# Antibody variants against ribosomal protein bS18

Our target is the small ribosomal subunit protein bS18, from the Terrabacteria group.

Target sequence: MSEQNSRPQNSERPQRSRRPQGGPRRRRKVDYIAANHIEFIDYKNTELLERFISERGKILPRRVTGTSAKNQRKVTTAIKRARIMALLPFVTED

Starting antibody Fv, numbered sequentially along each chain: VH: QVQLVQSGAEVKKPGSSVKVSCKASGGNFNTQRNHWVRQAPGQGLEWIGRIIALIDSINYNQKFKGRATITADKSTSTAYMELSSLRSEDTAVYYCARTDVRIIYYLAYWGQGTLVTVSS VL: QIQLTQSPSSLSASVGDRVTITCSASSSVSDMYWYQQKPGKAPKAWIYYTSRLQSGVPSRFSGSGSGTDYTLTISSLQPEDFATYYCQQYGFGKFTFGGGTKVEIK

Co-folded model of the target and the binder:
Amino acid sequence: MSEQNSRPQNSERPQRSRRPQGGPRRRRKVDYIAANHIEFIDYKNTELLERFISERGKILPRRVTGTSAKNQRKVTTAIKRARIMALLPFVTED
Amino acid sequence: QVQLVQSGAEVKKPGSSVKVSCKASGGNFNTQRNHWVRQAPGQGLEWIGRIIALIDSINYNQKFKGRATITADKSTSTAYMELSSLRSEDTAVYYCARTDVRIIYYLAYWGQGTLVTVSS
Amino acid sequence: QIQLTQSPSSLSASVGDRVTITCSASSSVSDMYWYQQKPGKAPKAWIYYTSRLQSGVPSRFSGSGSGTDYTLTISSLQPEDFATYYCQQYGFGKFTFGGGTKVEIK
């Protein structure tokens, strides 16, 4: 995820007026695995896998990370294996 | 219950090396993250690095790359940190610490600390 | 690398006072972690996930914050609370500590 550390956008409002088509385009989320040419998703590569879990241990959905369906399945399998090996945490309930 | 017991205090000359040990009991030494943190007298905490012994995965604070070497001996459940080319500013208490298996983002368990004094 | 700035660096307070310590990150972080350290002792984990108290931590302690700004608050300072408090963040296998806030007897 190459979201620049620009200042957070602090306004969250329901849209009450129609904006013309052609407003600023938001940056497209990019499949980190594909963009970095990662061909092997190893369950031992805990730093890679941590990019795909929240700090509460949940596997992040594709809409958050931009991961392709194929790579999401590979990452999910690797994370589940790492959990069984006690290398990554299971989900922490609030 | 996790316990971390460190080697004793050391006095070293500038330019030498020191190797501090941390013997763990309780928990799963091989899969948990074993960290090193130091604290100079009157100063704050400074993270050095960590190892996951089972997979020999080591992460260093960039400041210490090239001088710090973190290793582990799975058969004795002992982690080591060696710091080379010692300077007087390396005088500090060196702590080993571990995360919990459930939450890897903070240091739940701490050793007693090892004072390393670097003086001529 | 994210830097953490704690404020103030030290403070003096009386028993019963409300104390607030801040920790500002150079860029947004998901959560903040806090440690208590008394002289000559190893740090103790104190608050995790920004607001959750470690086992044995008295309920007068609280943590809050989001983004770049986090706080630790002691609602009514007790004699055993005089210590140095450190914030810490985690990012992809790396730890960063704040500079510490020393809480002293007035």

Every structure and binding outcome here comes from a model, and none has been measured.

## VH N59E and VL R52N

The binder bearing VH N59E and VL R52N is predicted to stick to the target less well than the starting design, our first reference. There, VH N59 hydrogen-bonds to target E47, while VL R52 forms a salt bridge with target D94 and bonds to the E93 backbone. The variant cannot be placed reliably, so we can only infer the cause: one mutation sets an acid beside an acid, and the other removes a useful positive charge.

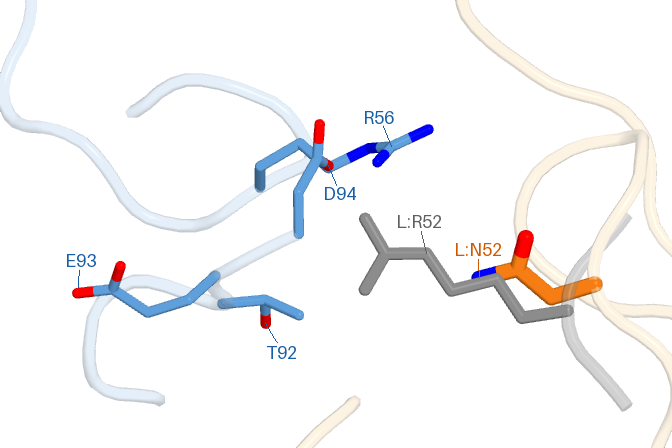
VL R52N near target R56, T92, E93 and D94, with the old side chain gray, the new one orange and target residues blue. In every panel, a dashed line is a polar contact in that particular model; the text counts only contacts that most of the models share.

## VH Y105N

With VH Y105N, predicted affinity increases. In CDR-H3, the tyrosine rests against target E55 and hydrogen-bonds to the S54 backbone. The smaller asparagine bonds to the E55 backbone instead. VL Y49 also trades its bond to target E55 for one to R56, and VL R52 loses its salt bridge with target D94. Perhaps this target loop settles more comfortably beside the shorter side chain. This variant becomes the reference.

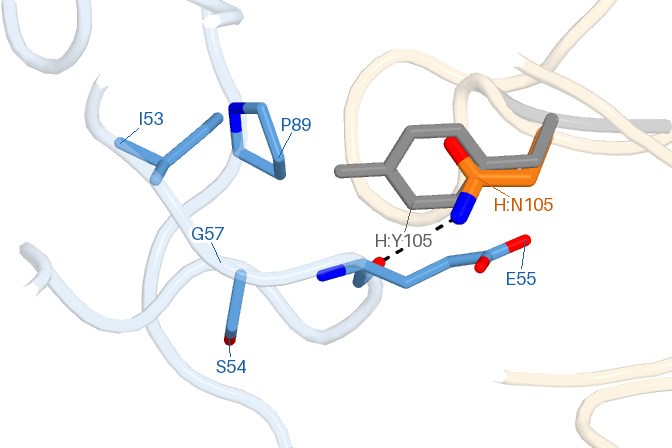
VH Y105N with target I53, S54, E55, G57 and P89.

## VL Y49E/Y90R

As a result of VL Y49E/Y90R, computed affinity falls sharply. In the reference, VL Y49 lies against target R56 and T92, and VL Y90 hydrogen-bonds to target E50. Both new charges look complementary on paper, yet no dependable structure emerges. Losing the rings may cost more than the charges repay, though we cannot separate the two mutations. We keep both tyrosines.

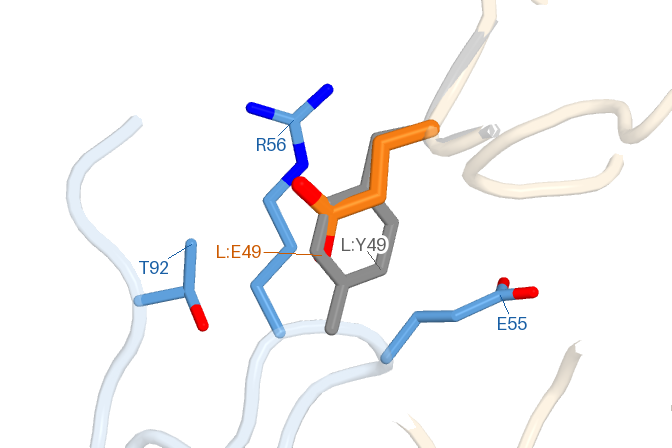
VL Y49E, laid onto the earlier design's pose, with target E55, R56 and T92.

## VH I52V

We turn to VH I52V, and the predicted effect on binding is unfavorable. This CDR-H2 isoleucine brushes target T46 and L87, whereas valine, one carbon smaller, reaches only L87. That suggests even light hydrophobic contact is useful here, and isoleucine stays.

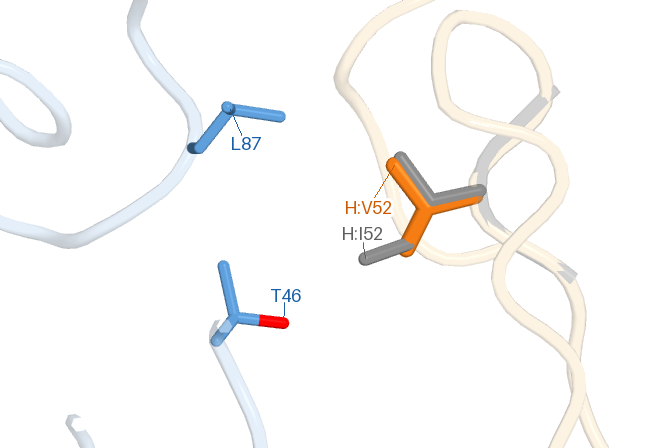
VH I52V beside target T46 and L87.

## VL D31S/F92I

The modelled interface for VL D31S/F92I is likely better than that of the reference. In CDR-L1, D31 pairs with target R56 but sits close to the negative charge of target E55. Serine gives up the salt bridge and hydrogen-bonds to E55, presumably relieving repulsion. In CDR-L3, F92 rests on target R51 alone, while isoleucine fits against E47, E50 and R51. Either change could outweigh the contacts lost at VL Y49 and R52, and we carry both forward.

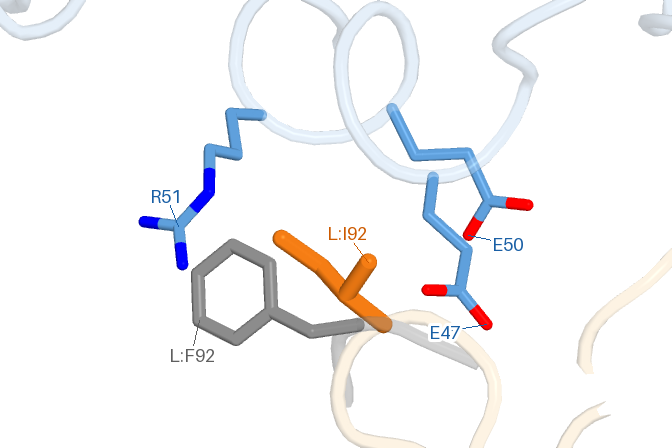
VL F92I with target E47, E50 and R51.

## VH N105R and VL G93P

The binder bearing VH N105R and VL G93P is expected to hold the target more tightly than the reference. By now VH N105 only grazes target E55, and the longer arginine lies against it. Its charge plausibly suits this acidic patch, although no salt bridge appears. At VL 93, proline turns a glancing contact with target E47 into real packing and may stiffen CDR-L3. The pair joins the reference and shares the credit.

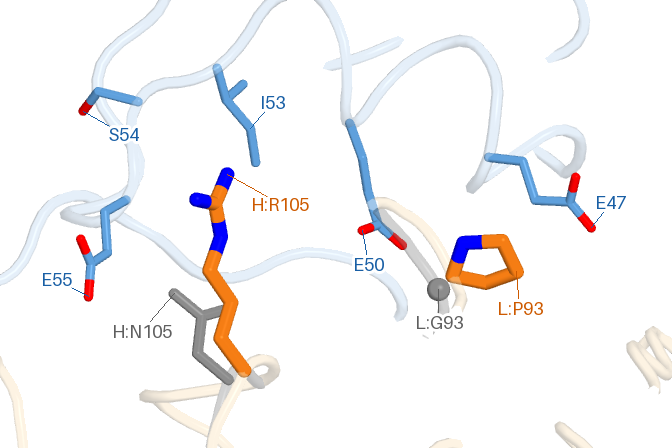
VH N105R and VL G93P with target E47, E50, I53, S54 and E55.

## VH V101L/R102K

With VH V101L/R102K, modelled affinity will probably stay put. Before and after, both CDR-H3 positions skim target P89, and VH 102 also skims target T92. Conservative changes at such loose contacts seem to matter little, so the reference stands.

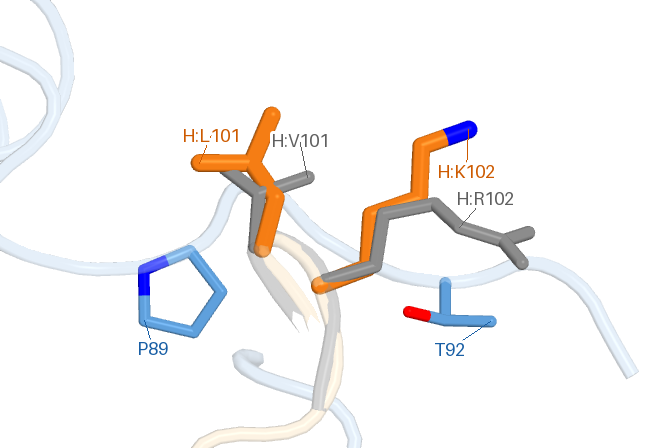
VH V101L/R102K near target P89 and T92, with the old binder laid onto the new pose.

## VH R33D/R105Y

As a result of VH R33D/R105Y, predicted affinity drops steeply. R33, in CDR-H1, does two jobs: it forms a salt bridge with target E50 and hydrogen-bonds to the L87 backbone. Aspartate would be expected to repel E50, while tyrosine at VH 105 removes another positive charge, beside target E55. Without a trustworthy pose, that remains an inference. We retain both arginines.

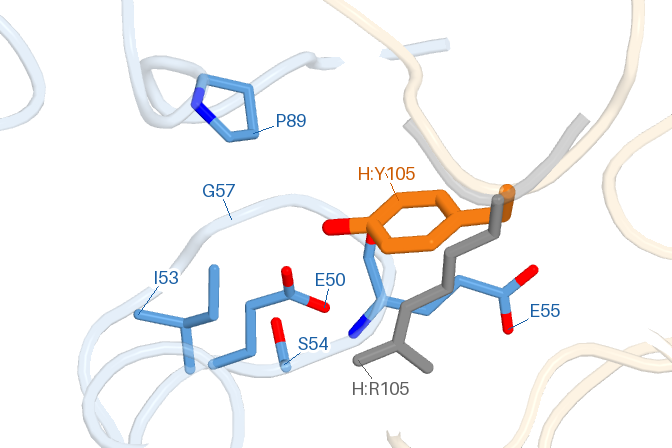
VH R105Y, laid onto the earlier design's pose, with target E50, I53, S54, E55, G57 and P89.

## VH V101T

For VH V101T, the predicted effect on binding is neutral. Threonine resembles valine in shape and makes the same faint contact with target P89, so this spot apparently tolerates a hydroxyl. VL Y49 gains a hydrogen bond to the backbone of target E55 without evident benefit. We keep valine.

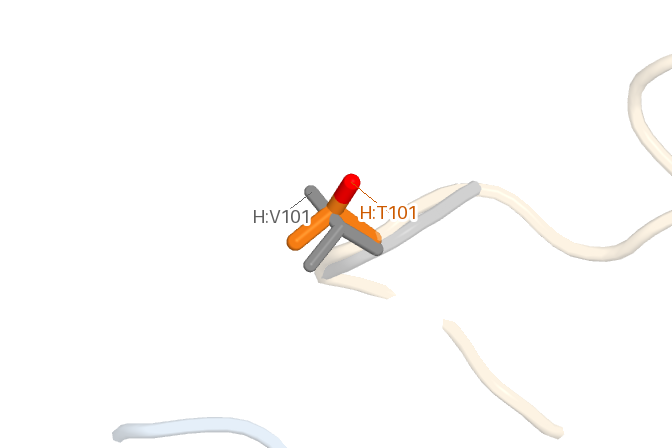
VH V101T, with no target residue close enough to be drawn.

## VH R33Y/R102A

The computed interface for VH R33Y/R102A is likely worse than that of the reference. Tyrosine at VH 33 preserves the bond to the backbone of target L87 but loses the salt bridge with E50. Alanine at VH 102 still brushes target P89 and T92. The missing salt bridge is the likelier cause, though both mutations remove positive charge. Neither is kept.

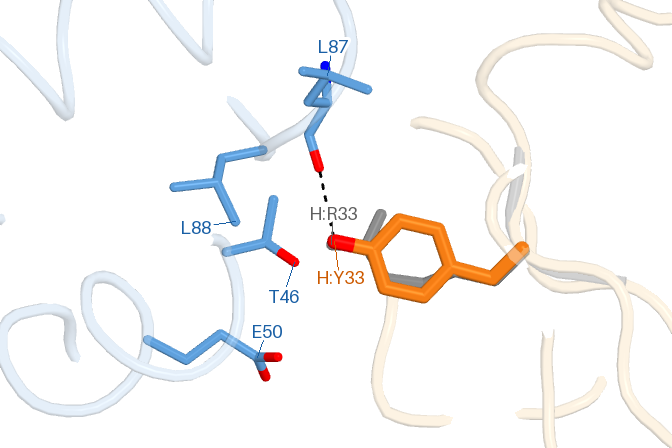
VH R33Y with target T46, E50, L87 and L88.

## VH R33L and VL S31Y

The binder bearing VH R33L and VL S31Y is predicted to grip far more weakly than the reference. A leucine side chain can make neither of the arginine's polar contacts with target E50 and L87, and tyrosine may crowd the place where VL S31 bonds to target E55. The modelled pose is too uncertain to confirm either idea, and we set the variant aside.

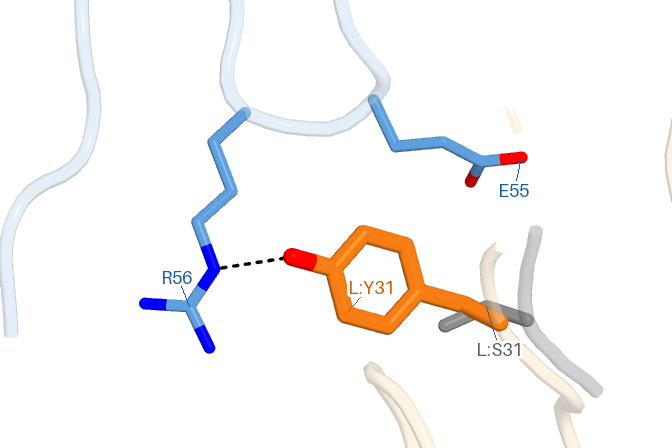
VL S31Y beside target E55 and R56.

## VH R105H and VL S30G

Given VH R105H and VL S30G, computed affinity will probably decrease. Histidine, shorter and mostly uncharged, only grazes target E50 and E55, where arginine packs against E55. Glycine removes the VL S30 hydroxyl that now bonds to that same glutamate. Both loosen the hold on target E55, and a new bond from VL Y49 to its backbone apparently cannot compensate. The reference is unchanged.

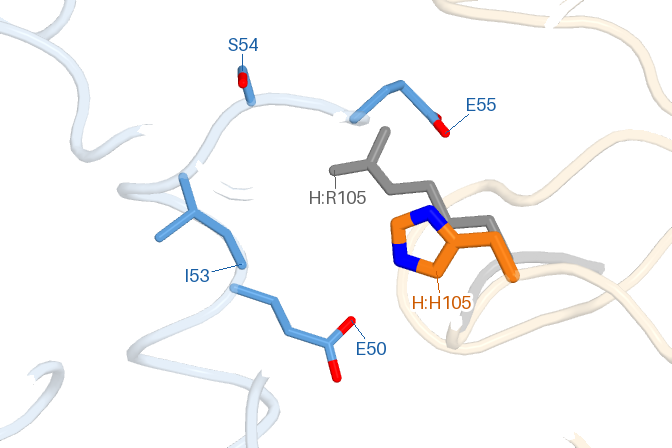
VH R105H with target E50, I53, S54 and E55.

## VH N34Y/R105Y

As a result of VH N34Y/R105Y, expected affinity declines. VH 34 has no lasting contact with the target in either form. Tyrosine at VH 105 lies against target E55 and recovers its bond to the S54 backbone, so the contacts do not explain the decline. Lost charge or an indirect effect of the bulkier VH 34 could be responsible. We take neither mutation forward.

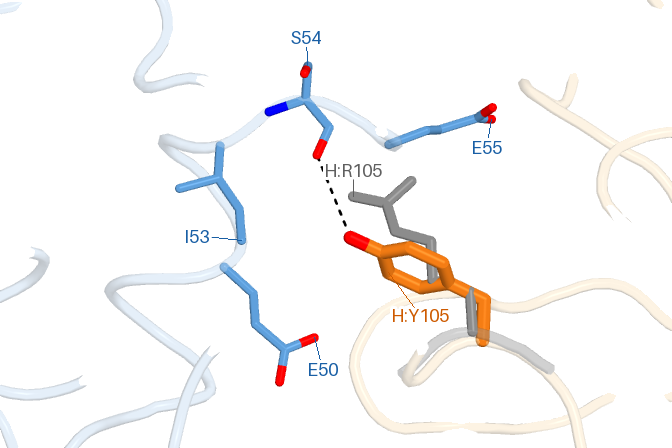
VH R105Y with target E50, I53, S54 and E55.

## VH R33Y and VL S31D

When we evaluate VH R33Y with VL S31D, the binding prediction is strongly unfavorable. VH 33 again loses its salt bridge with target E50. VL D31 regains target R56, but replaces a hydrogen bond to E55 with a like charge. Some packing by VH I55 and VL I92 also disappears. VH R105 now forms salt bridges with target E50 and E55, yet these seem a poor substitute. We stay with the reference.

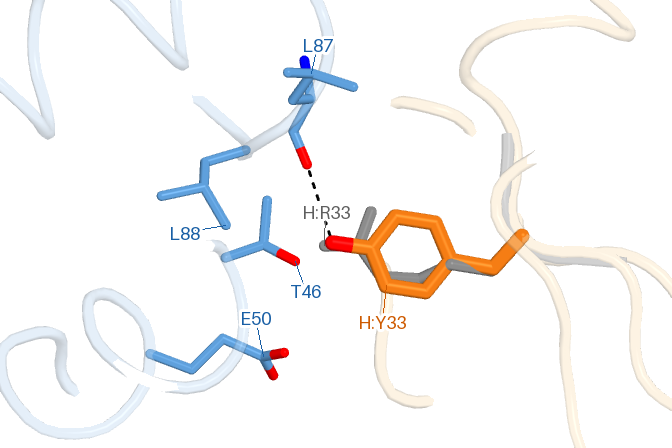
VH R33Y near target T46, E50, L87 and L88.

## VH N59R

The predicted interface for VH N59R is likely on a par with that of the reference. In CDR-H2, a hydrogen bond to target E47 becomes a salt bridge with added packing. Meanwhile, VL Y33 loses its bond to target E55, and VL Y49 gains one to that residue's backbone. These changes may cancel out, and asparagine remains.

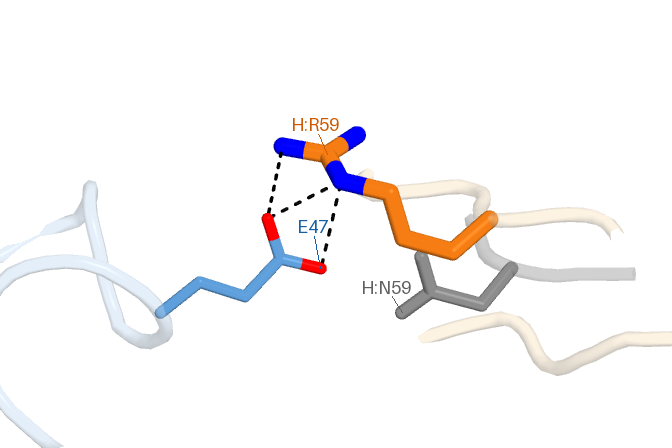
VH N59R beside target E47.

## VL S30G/Y48L

The binder bearing VL S30G/Y48L is expected to stick about as well as the reference. Glycine gives up the hydrogen bond to target E55, and leucine at framework position 48 loses a faint contact with target D94. Both contacts appear dispensable, which points toward VH R105H as the costlier partner in the earlier pairing with VL S30G. The reference stays as it is.

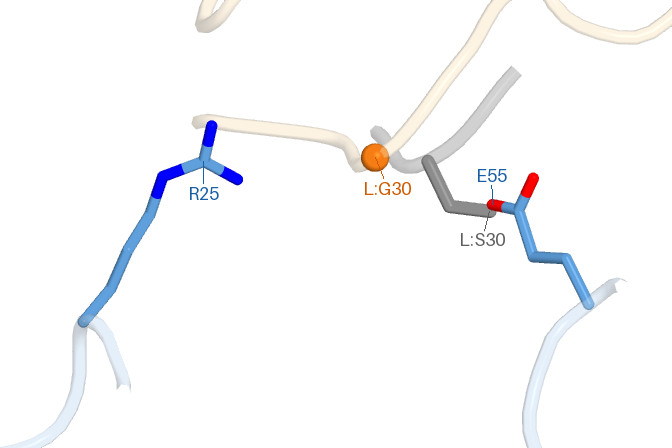
VL S30G with target R25 and E55.

## VH N59F/R105F

With VH N59F/R105F, predicted affinity decreases. The phenylalanines rest against target E47 and E55, respectively, but the hydrogen bond from VH 59 and the charge at VH 105 are gone. Nonpolar rings are probably poor partners for these glutamates, though we cannot divide the cost between them. Neither is adopted.

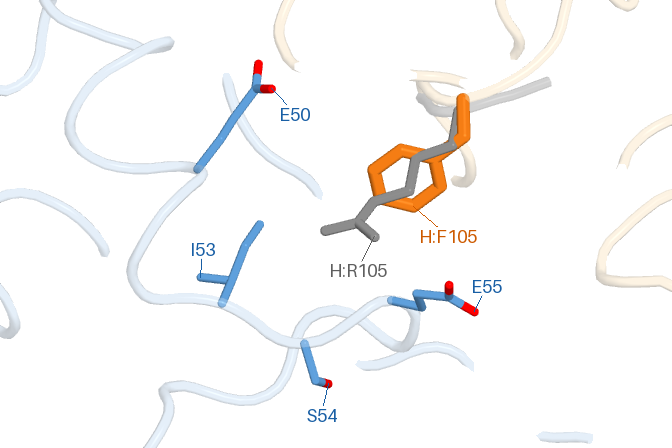
VH R105F with target E50, I53, S54 and E55.

## The final design: VH Y105R and VL D31S/F92I/G93P

The best design overall carries VH Y105R, reached by way of asparagine, and VL D31S/F92I/G93P. It is predicted to bind far better than the start, with moderate confidence in the modelled interface.

Final sequence: VH: QVQLVQSGAEVKKPGSSVKVSCKASGGNFNTQRNHWVRQAPGQGLEWIGRIIALIDSINYNQKFKGRATITADKSTSTAYMELSSLRSEDTAVYYCARTDVRIIRYLAYWGQGTLVTVSS VL: QIQLTQSPSSLSASVGDRVTITCSASSSVSSMYWYQQKPGKAPKAWIYYTSRLQSGVPSRFSGSGSGTDYTLTISSLQPEDFATYYCQQYGIPKFTFGGGTKVEIK

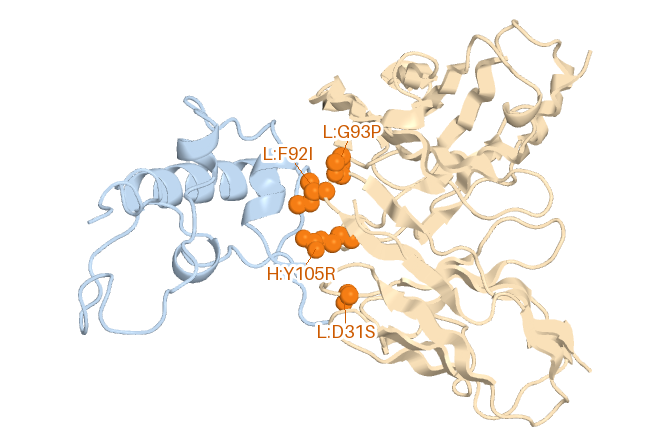
The whole final complex, with the target pale blue, the binder pale orange and side chains that differ from the start as orange spheres.

So what does this target want? The predictions favor positive or hydrogen-bonding partners for its glutamates E47, E50 and E55. Target E50 is met by VL Y90 and VH R33, and every variant replacing that arginine fares worse, though always alongside another mutation. Around target E55, they favor arginine at VH 105 and a small, neutral hydroxyl at VL 31. Opposite target E47, either asparagine or arginine serves at VH 59.

For packing, the predictions favor isoleucine over valine at VH 52, and isoleucine and proline at VL 92 and 93 against the target helix. In the best model, VH I55 and I104 cover target L87 and P89, VL Y49 lies along target E55 and R56, and VL R52 pairs with target D94. VH 101 and 102 and VL 30 and 48 appear more forgiving. The predictions advise against placing acids beside the target's glutamates, replacing their polar partners with nonpolar side chains, or exchanging the VL Y49 and Y90 pair for charged residues.